# Mutating a minibinder against archaemetzincin

Target, archaemetzincin: MQYIYIQPVDEVDVDLFVPGLNFVFGLASGNNAVISLVRLRPEYYRERKNEYLFRERSLKEAIHEPGHTFGLHHCPDIRCIMHFSNRLEDTDIKGPGFCKACSNKIRNKLGEALNIPPKL

Starting minibinder: MEFTRRERRFFRLIALAQSPSIRRVQAPGNVVPIFRYFDGTYFTVARDSNDEFELGEYDSEDEALAGAEALLERLASQ

Co-folded model of the target and the binder:
Amino acid sequence: MQYIYIQPVDEVDVDLFVPGLNFVFGLASGNNAVISLVRLRPEYYRERKNEYLFRERSLKEAIHEPGHTFGLHHCPDIRCIMHFSNRLEDTDIKGPGFCKACSNKIRNKLGEALNIPPKL
Amino acid sequence: MEFTRRERRFFRLIALAQSPSIRRVQAPGNVVPIFRYFDGTYFTVARDSNDEFELGEYDSEDEALAGAEALLERLASQ
């Protein structure tokens, strides 16, 4: 049994493309997710190296894709981690957390998958 | 990439939610599943009074069972 139980998100340092689409920051399919790091770096855009900003961007993508594996769709709230990042600015604007609605959905999905009934 | 404790907890919950539990410790109105991780670590998952998930980490199944019972006892008093 190989790599099944802790691989919420793989990281690659090359661009990701889906057929018929432009570049994407990440992909999710079933229980698997992958994110591309290359365009999250400020130096890709000829900006000064910034490890803090790179980490924050990477974290947001690494949380976003597992949200999809739990059946969450894109959220219209621009501050929610499930908001679609068409451009890097979208990633920088959104927070690293789920909005209240998405938080409730992910919590319910976790409870269902773990078979732990809600307290209320 | 280096994750915070909170981020690692989230990823671990996702991974455990997609895995079968090896045991489930039952109490009235509550349950604590126990999981065995690939590295030999055992985990408990409990739903606390704030409807949030609490992870416990143990070196053996017996310790995880004892931990699950303690969690259920504590949560019953809240």
């Amino acid at each position: 049994m190989q790599y099944i139980y802790i691989q919420p998100v793989d990281e690659v340092d090359v661009d990701l493309f889906v057929p018929g689409l432009n570049f994407v920051f990440g992909l999710a399919s079933g229980n698997n997710a992958v994110i591309s790091l290359v365009r999250l770096r400020p130096e890709y855009y000829r900006e000064r190296k910034n490890e803090y900003l790179f980490r924050e961007r990477s974290l947001k993508e690494a949380i976003h894709e597992p949200g999809h594996t739990f059946g969450l769709h894109h959220c219209p709230d621009i501050r929610c981690i499930m908001h679609f990042s068409n451009r890097l600015e979208d990633t920088d604007i959104k927070g690293p957390g789920f909005c209240k609605a998405c938080s409730n959905k992910i919590r319910n999905k976790l409870g269902e998958a773990l078979n732990i009934p809600p307290k209320l | 990439m280096e994750f915070t404790r909170r981020e690692r907890r989230f990823f671990r919950l996702i991974a455990l939610a997609q895995s079968p539990s090896i045991r489930r410790v039952q109490a009235p109105g509550n349950v604590v599943p126990i999981f065995r991780y690939f590295d030999g670590t055992y985990f408990t998952v409990a739903r606390d009074s704030n409807d949030e998930f609490e992870l416990g980490e143990y070196d053996s199944e017996d310790e995880a069972l004892a931990g699950a019972e303690a969690l259920l006892e504590r949560l019953a008093s809240q």

All structures and binding outcomes described here were computed by a model, and none was measured.

1. Phe11Leu, in the binder's first helix, was predicted to be beneficial. Phenylalanine had rested against target Pro8, Ala62, Ile63 and Pro66, and leucine kept all but Ala62. Binder Glu7 and Phe10 now reached target Ile63, although Glu7 lost its salt bridge to target Arg55. The smaller hydrophobic side chain may have let the helix settle more comfortably. This mutant became the current lead.

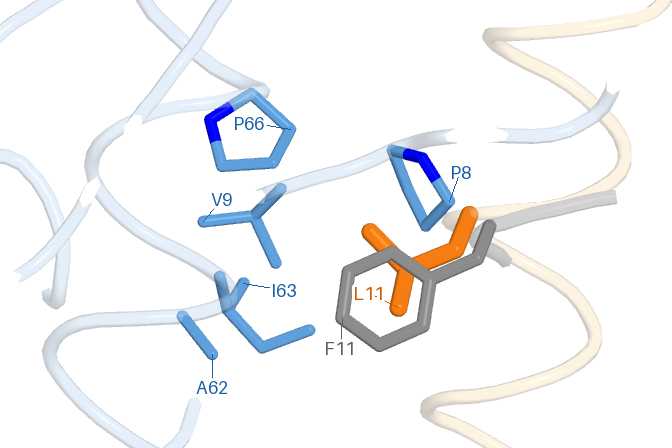
Phe11Leu beside target Pro8, Ala62, Ile63 and Pro66, with the old side chain gray, the new one orange and target residues blue. Only one of the repeated predictions is pictured each time, with dashes for its possible hydrogen bonds; a bond that most other predictions lack is treated as absent in the text.

2. Glu2Asp + Val45Ile + Phe53Leu was predicted to bind more weakly. In the current lead, binder Glu2 made a backbone hydrogen bond with target Arg55, Val45 touched target Ile116, and Phe53 lay against target Arg107, Leu110, Gly111, Leu114 and Ile116. The mutant could not be placed reliably, so the loss could not be traced to any one mutation.

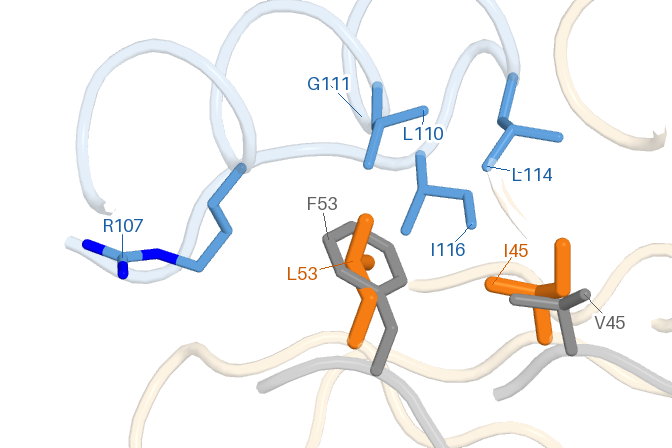
Phe53Leu and Val45Ile with target Arg107, Leu110, Gly111, Leu114 and Ile116.

3. With Phe10Tyr + Ser19Thr, predicted affinity fell. In the first helix, tyrosine kept phenylalanine's contacts with target Phe98 and Ile106 but lost target Ile63, as did binder Leu11. In the following loop, threonine only grazed target Ile4, which serine had contacted. Either loosening could have mattered, and the pair was dropped.

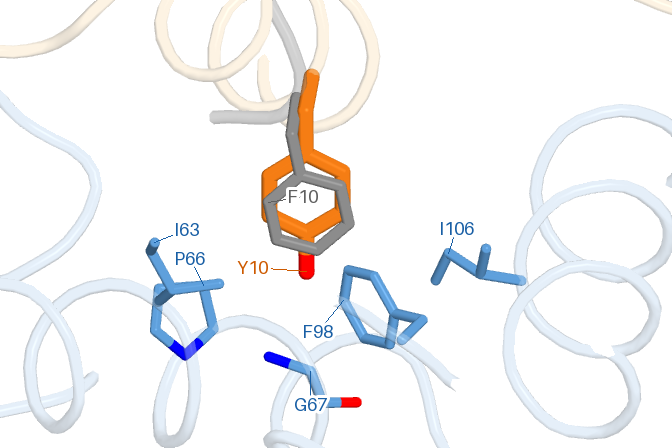
Phe10Tyr near target Ile63, Pro66, Gly67, Phe98 and Ile106.

4. Phe10Thr + Leu11Ala + Arg12Tyr was predicted to be severely damaging, and the model found no dependable binding mode. Binder Phe10 and Leu11 had together covered target Pro8, Ile63, Pro66, Phe98 and Ile106, whereas Arg12 had no lasting contact. Shrinking both hydrophobic residues probably left this greasy surface poorly filled, though the mutations were not separated.

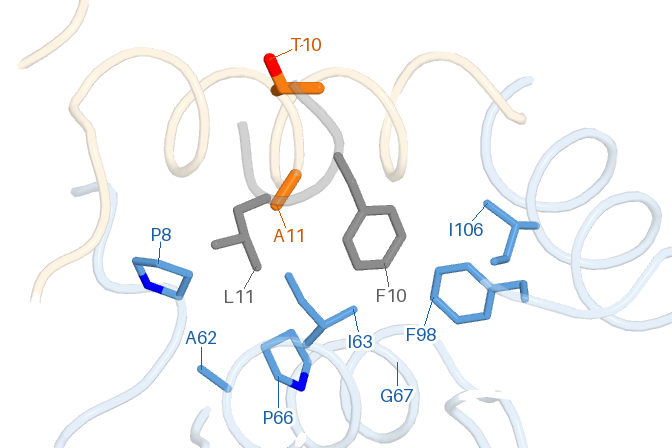
Leu11Ala and Phe10Thr, laid onto the earlier design's pose, with target Pro8, Ile63, Pro66, Phe98 and Ile106.

5. Asp51Asn + Phe53Leu, both in the binder's fourth strand, was predicted to be neutral. Asparagine left target Arg107 for Pro118 and Lys119, hydrogen bonding to the latter's backbone. Leucine retained only target Leu110 from the broad patch that phenylalanine had covered. A smaller hydrophobic residue thus seemed acceptable at position 53 in this pairing, but the current lead stayed.

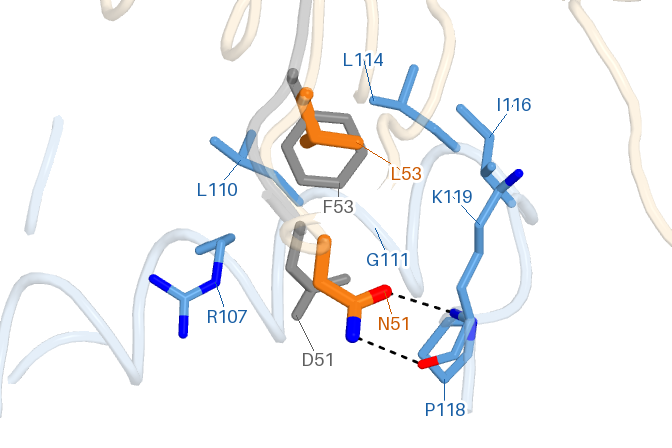
Phe53Leu and Asp51Asn with target Arg107, Leu110, Leu114, Pro118 and Lys119.

6. Asp51Asn alone was predicted to be tolerated, with no gain. It again traded target Arg107 for Pro118 and Lys119, including the backbone hydrogen bond. The negative charge therefore appeared dispensable, and comparison with mutant 5 suggested that Phe53Leu had cost little there. Neither mutation was kept.

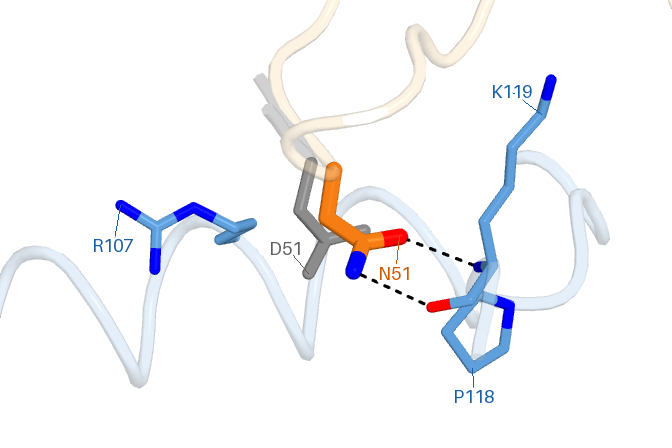
Asp51Asn among target Arg107, Pro118 and Lys119.

7. Phe10Met was predicted to bind worse. The ring had spanned target Ile63, Phe98 and Ile106, but methionine reached only Ile106, and binder Asp51 also lost touch with target Arg107. A flexible chain was apparently a poor substitute for a broad aromatic face here, even though both are hydrophobic.

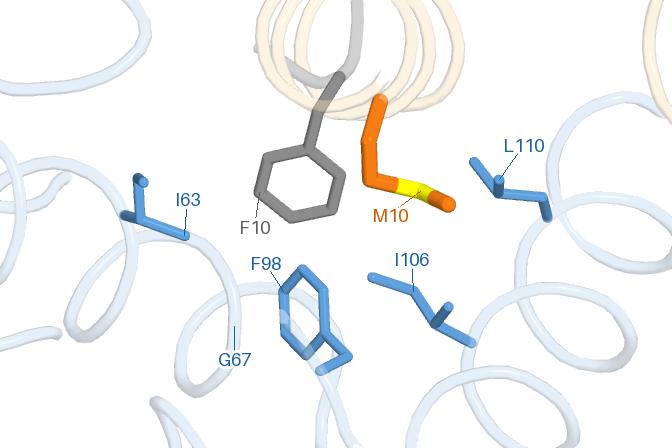
Phe10Met facing target Ile63, Phe98 and Ile106.

8. Ile14Phe + Ser21His left predicted affinity essentially unchanged. In the first helix, isoleucine had touched target Phe70, and phenylalanine added Pro66, Ile106 and Leu110. Binder loop position 21 still only brushed target Gln2. Meanwhile, binder Met1 and Phe3 lost contacts, including those with target Leu59 and Ala62, respectively. Those losses may have offset the extra packing, and the pair was not adopted.

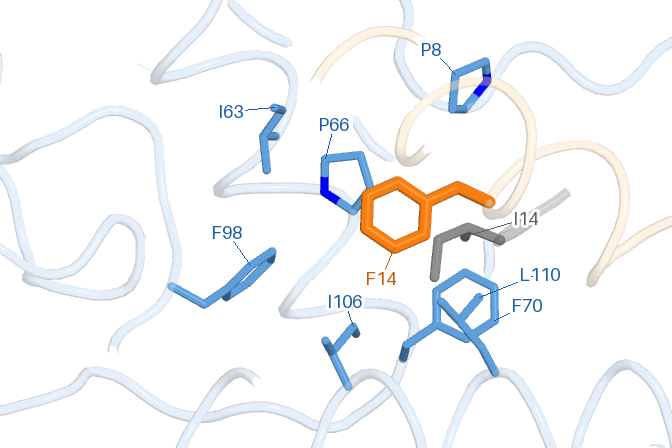
Ile14Phe surrounded by target Pro66, Phe70, Ile106 and Leu110.

9. Arg6Val + Asp48Gln was predicted to be deleterious. Binder position 6, in the first helix, had no stable target contact before or after. In the third strand, glutamine turned a glancing contact with target Lys119 into a backbone hydrogen bond. However, binder Leu13, Val45 and Arg47 came away from target Leu110, Ile116 and Pro117, respectively. The lost packing, or valine's weaker preference for helices, may have outweighed the new bond.

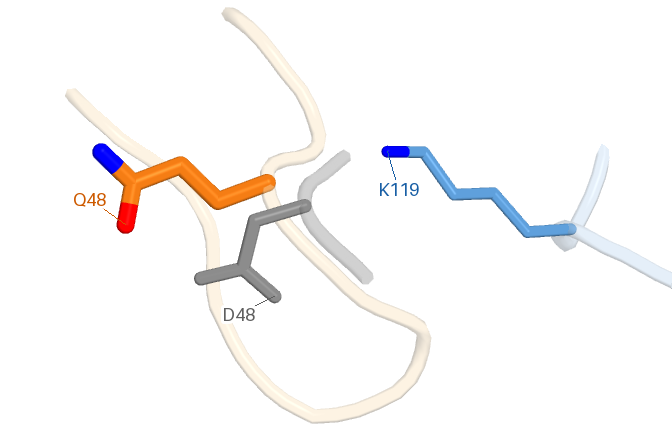
Asp48Gln next to target Lys119.

10. Predicted affinity dropped with Gln18Met. Glutamine, at the end of the binder's first helix, had lain against target Asn31. Methionine is similar in size but lacks the hydrogen-bonding amide, which may matter beside a polar neighbor. The modelled complex was too uncertain to confirm that explanation.

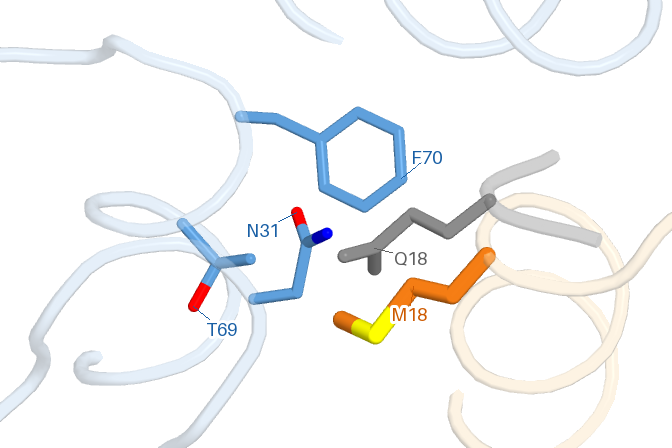
Gln18Met near target Asn31, Thr69 and Phe70.

11. Glu7Asp was predicted to be neutral. The shorter acid in the first helix still touched target Ile63, and binder Arg24 gained a contact with target Asn115. With the salt bridge to target Arg55 already absent from the current lead, side-chain length seemed to matter little. Glutamate was retained.

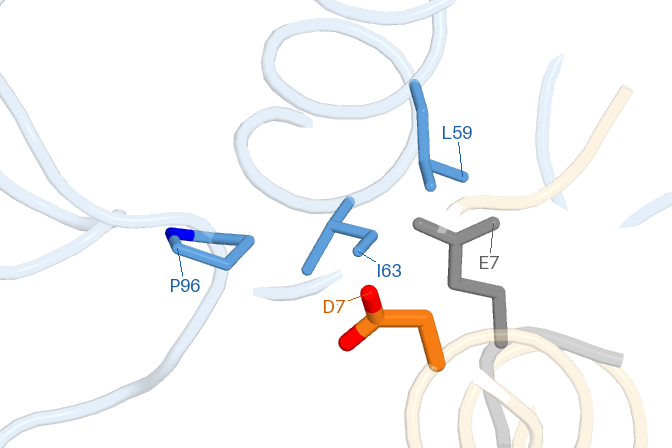
Glu7Asp with target Leu59, Ile63 and Pro96.

12. Gln18Lys + Pro33Asn + Phe38Ala was predicted to be advantageous. Lysine kept glutamine's contact with target Asn31, added packing against Phe70, and hydrogen bonded to Thr69 and the Asn31 backbone. In the binder's second strand, Asn33 exchanged proline's contact with target Ile116 for a hydrogen bond to the Leu114 backbone. In a binder loop, Ala38 still touched target Tyr5 but gave up phenylalanine's contact with Tyr3 and a backbone hydrogen bond with Ile4. The new polar bonds plausibly helped, although no mutation could be credited alone. The triple mutant became the current lead.

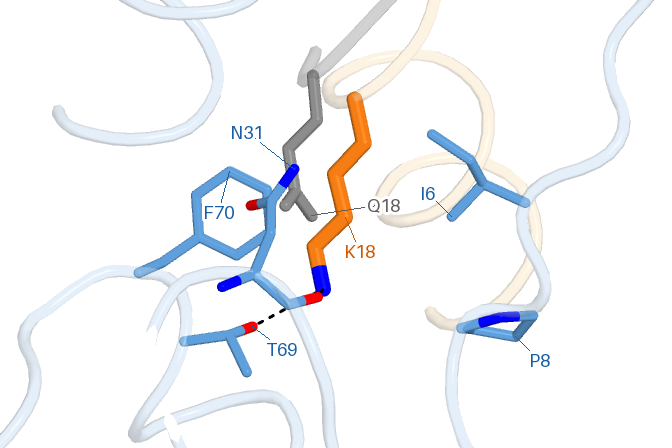
Gln18Lys with target Ile6, Pro8, Asn31, Thr69 and Phe70.

13. Glu7Gln made no appreciable difference to predicted binding. Glutamine kept target Ile63 and lost Leu59, while binder Leu11 regained a contact with target Pro66. Together with the aspartate mutant, this suggested that position 7 was insensitive to modest changes in length or charge. The current lead was unchanged.

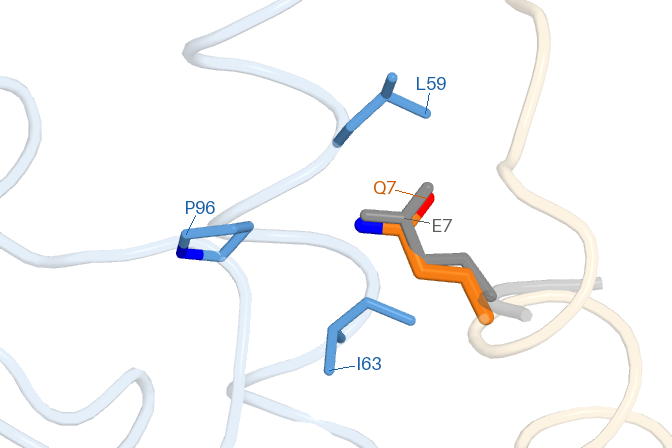
Glu7Gln alongside target Leu59, Ile63 and Pro96.

14. Lys18Tyr was predicted to bind much more weakly. Tyrosine still lay against target Asn31 and Phe70, and it hydrogen bonded to Thr69 and its backbone, but lysine's bond to the Asn31 backbone disappeared. So similar a set of contacts did not readily explain so large a loss. The site may prefer a flexible, positively charged donor to a rigid ring.

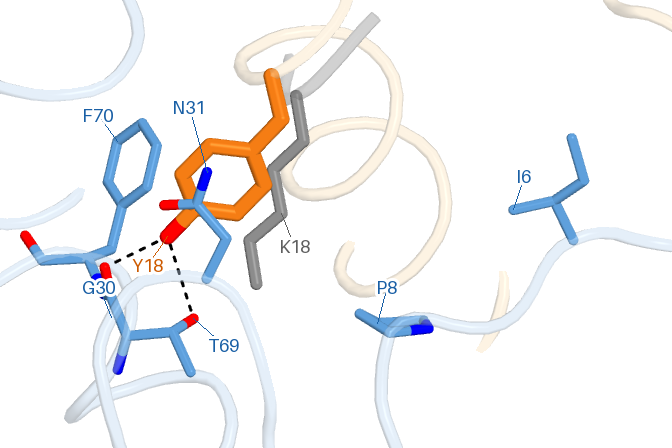
Lys18Tyr beside target Asn31, Thr69 and Phe70.

15. Ala38Leu + Arg47Phe was predicted to be strongly deleterious. Leucine added target Tyr3 to alanine's contact with Tyr5. In the binder's third strand, Arg47 had run along target Ile116, Pro117 and Pro118, hydrogen bonding to the backbone of the first two. Phenylalanine could not make those bonds and lay against target Arg107, Gly111 and Ile116 instead. Neighboring binder residues also lost their hold on the target's C-terminal tail. Removing arginine was the likelier cause, though it was not tested alone.

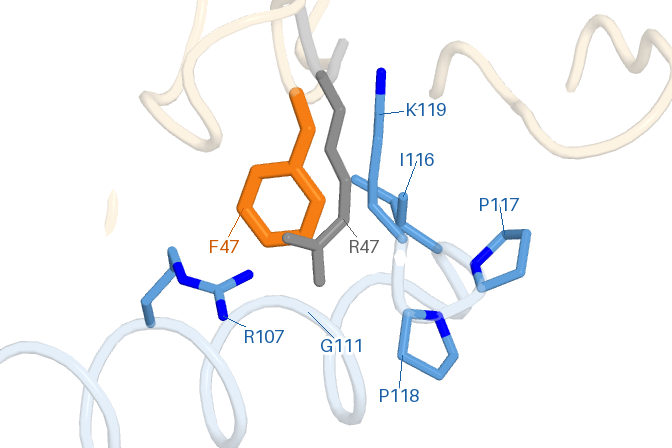
Arg47Phe with target Arg107, Gly111, Ile116, Pro117 and Pro118.

16. Predicted affinity fell sharply with Leu11Phe + Lys18Met + Ala76Leu. Phenylalanine added target Ala62 and Ile63 to leucine's contact with Pro8. Methionine sat against target Asn31, Thr69 and Phe70 without lysine's hydrogen bonds, and position 76, in the binder's second helix, stayed clear of the target. The result agreed with mutants 1 and 10, which had disfavored phenylalanine at position 11 and methionine at position 18, so both may have contributed.

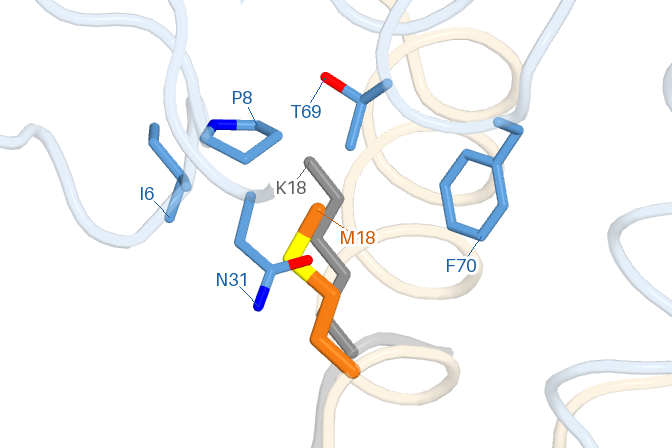
Lys18Met near target Asn31, Thr69 and Phe70.

17. Glu2Trp + Lys18Tyr + Tyr37Phe was predicted to bind far worse, with no trustworthy placement on the target. Previously, binder Glu2 had made a backbone hydrogen bond with target Arg55, Lys18 had bonded to target Asn31 and Thr69, and Tyr37 in the second strand had only skimmed target Tyr3, Ile6 and Gln7. Given mutant 14, Lys18Tyr could have sufficed to cause the loss, leaving the other mutations' effects unknown.

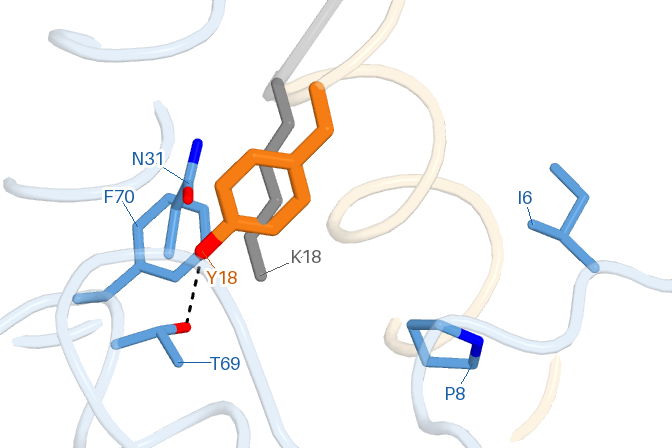
Lys18Tyr with target Ile6, Pro8, Asn31, Thr69 and Phe70.

18. Ser19Val + Asn30Trp + Phe53Asp was predicted to be highly damaging, and its position on the target was uncertain. Binder Ser19 had been in marginal contact with target Ile6, Asn30 in the second strand had hydrogen bonded to target Lys119, and Phe53 had covered target Arg107, Leu110, Gly111 and Leu114. Unlike the leucine tolerated earlier, aspartate would bring a charge against the target's leucines. That was a plausible cause, as was losing the Asn30 bond.

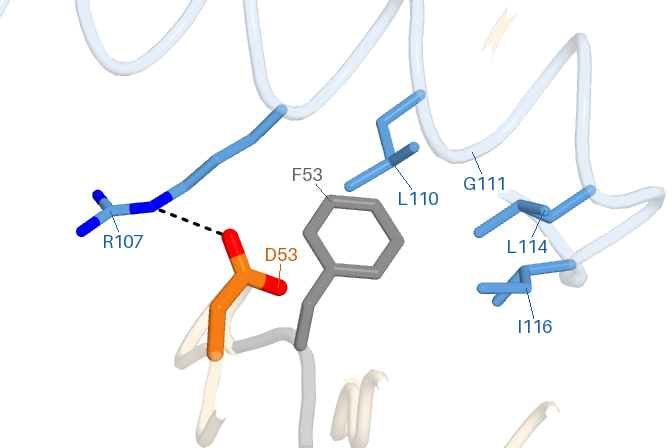
Phe53Asp facing target Arg107, Leu110, Gly111, Leu114 and Ile116.

19. Phe10Tyr + Ile14Val was predicted to bind much more tightly. Tyrosine preserved the ring's contacts with target Ile63, Phe98 and Ile106 and added hydrogen bonds to the backbone of Ile63 and Gly67. One helical turn away, valine kept isoleucine's contacts with target Pro8, Pro66 and Phe70. Tyrosine had formed no such bonds in mutant 3, so its value seemed to depend on context. The smaller valine may have made room for it, or the mutations from mutant 12 or the retained binder Ser19 may have mattered. Both mutations were kept.

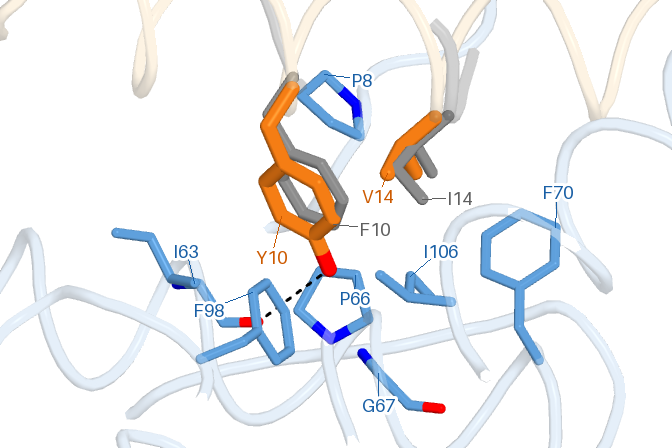
Phe10Tyr and Ile14Val with target Pro8, Ile63, Pro66, Gly67, Phe70, Phe98 and Ile106.

Mutant 19 was the best design overall, carrying Phe10Tyr + Leu at position 11 + Ile14Val + Gln18Lys + Pro33Asn + Phe38Ala. It was predicted to bind far better than the starting minibinder, and its interface was modelled with confidence.

Final minibinder: MEFTRRERRYLRLVALAKSPSIRRVQAPGNVVNIFRYADGTYFTVARDSNDEFELGEYDSEDEALAGAEALLERLASQ

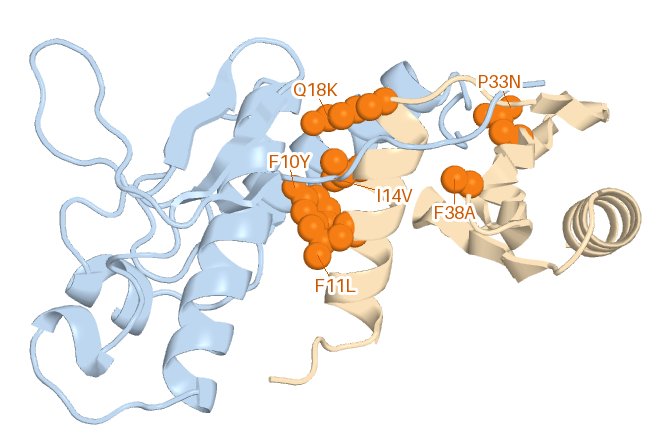
The whole final complex, with the target pale blue, the binder pale orange and side chains that differ from the start as orange spheres.

The predictions favored a first helix closely fitted to the hydrophobic surface around target Pro8, Ile63, Pro66, Phe70, Phe98 and Ile106. Binder position 10 did best with an aromatic ring, especially a tyrosine able to reach the target backbone, accompanied by leucine at 11 and valine at 14. At position 18, they favored lysine, which could lie against target Phe70 while hydrogen bonding to Asn31 and Thr69.

On the binder's sheet, the favored designs held the target's C-terminal region through hydrogen bonds from Arg24, Asn30, Asn33 and Arg47, with a hydrophobic residue at position 53 against target Leu110. Binder Arg36 and Ala38 paired with the backbone of target Ile4 in the final model. Positions 7 and 51 accepted conservative polar changes.

The predictions argued against methionine at position 10, phenylalanine at 11, and methionine or tyrosine at 18. Less certainly, because the mutations came in groups, they disfavored shrinking positions 10 and 11 together, replacing Arg47 with a ring, and placing an acid at 53. Added bulk and extra contacts did not by themselves raise predicted affinity.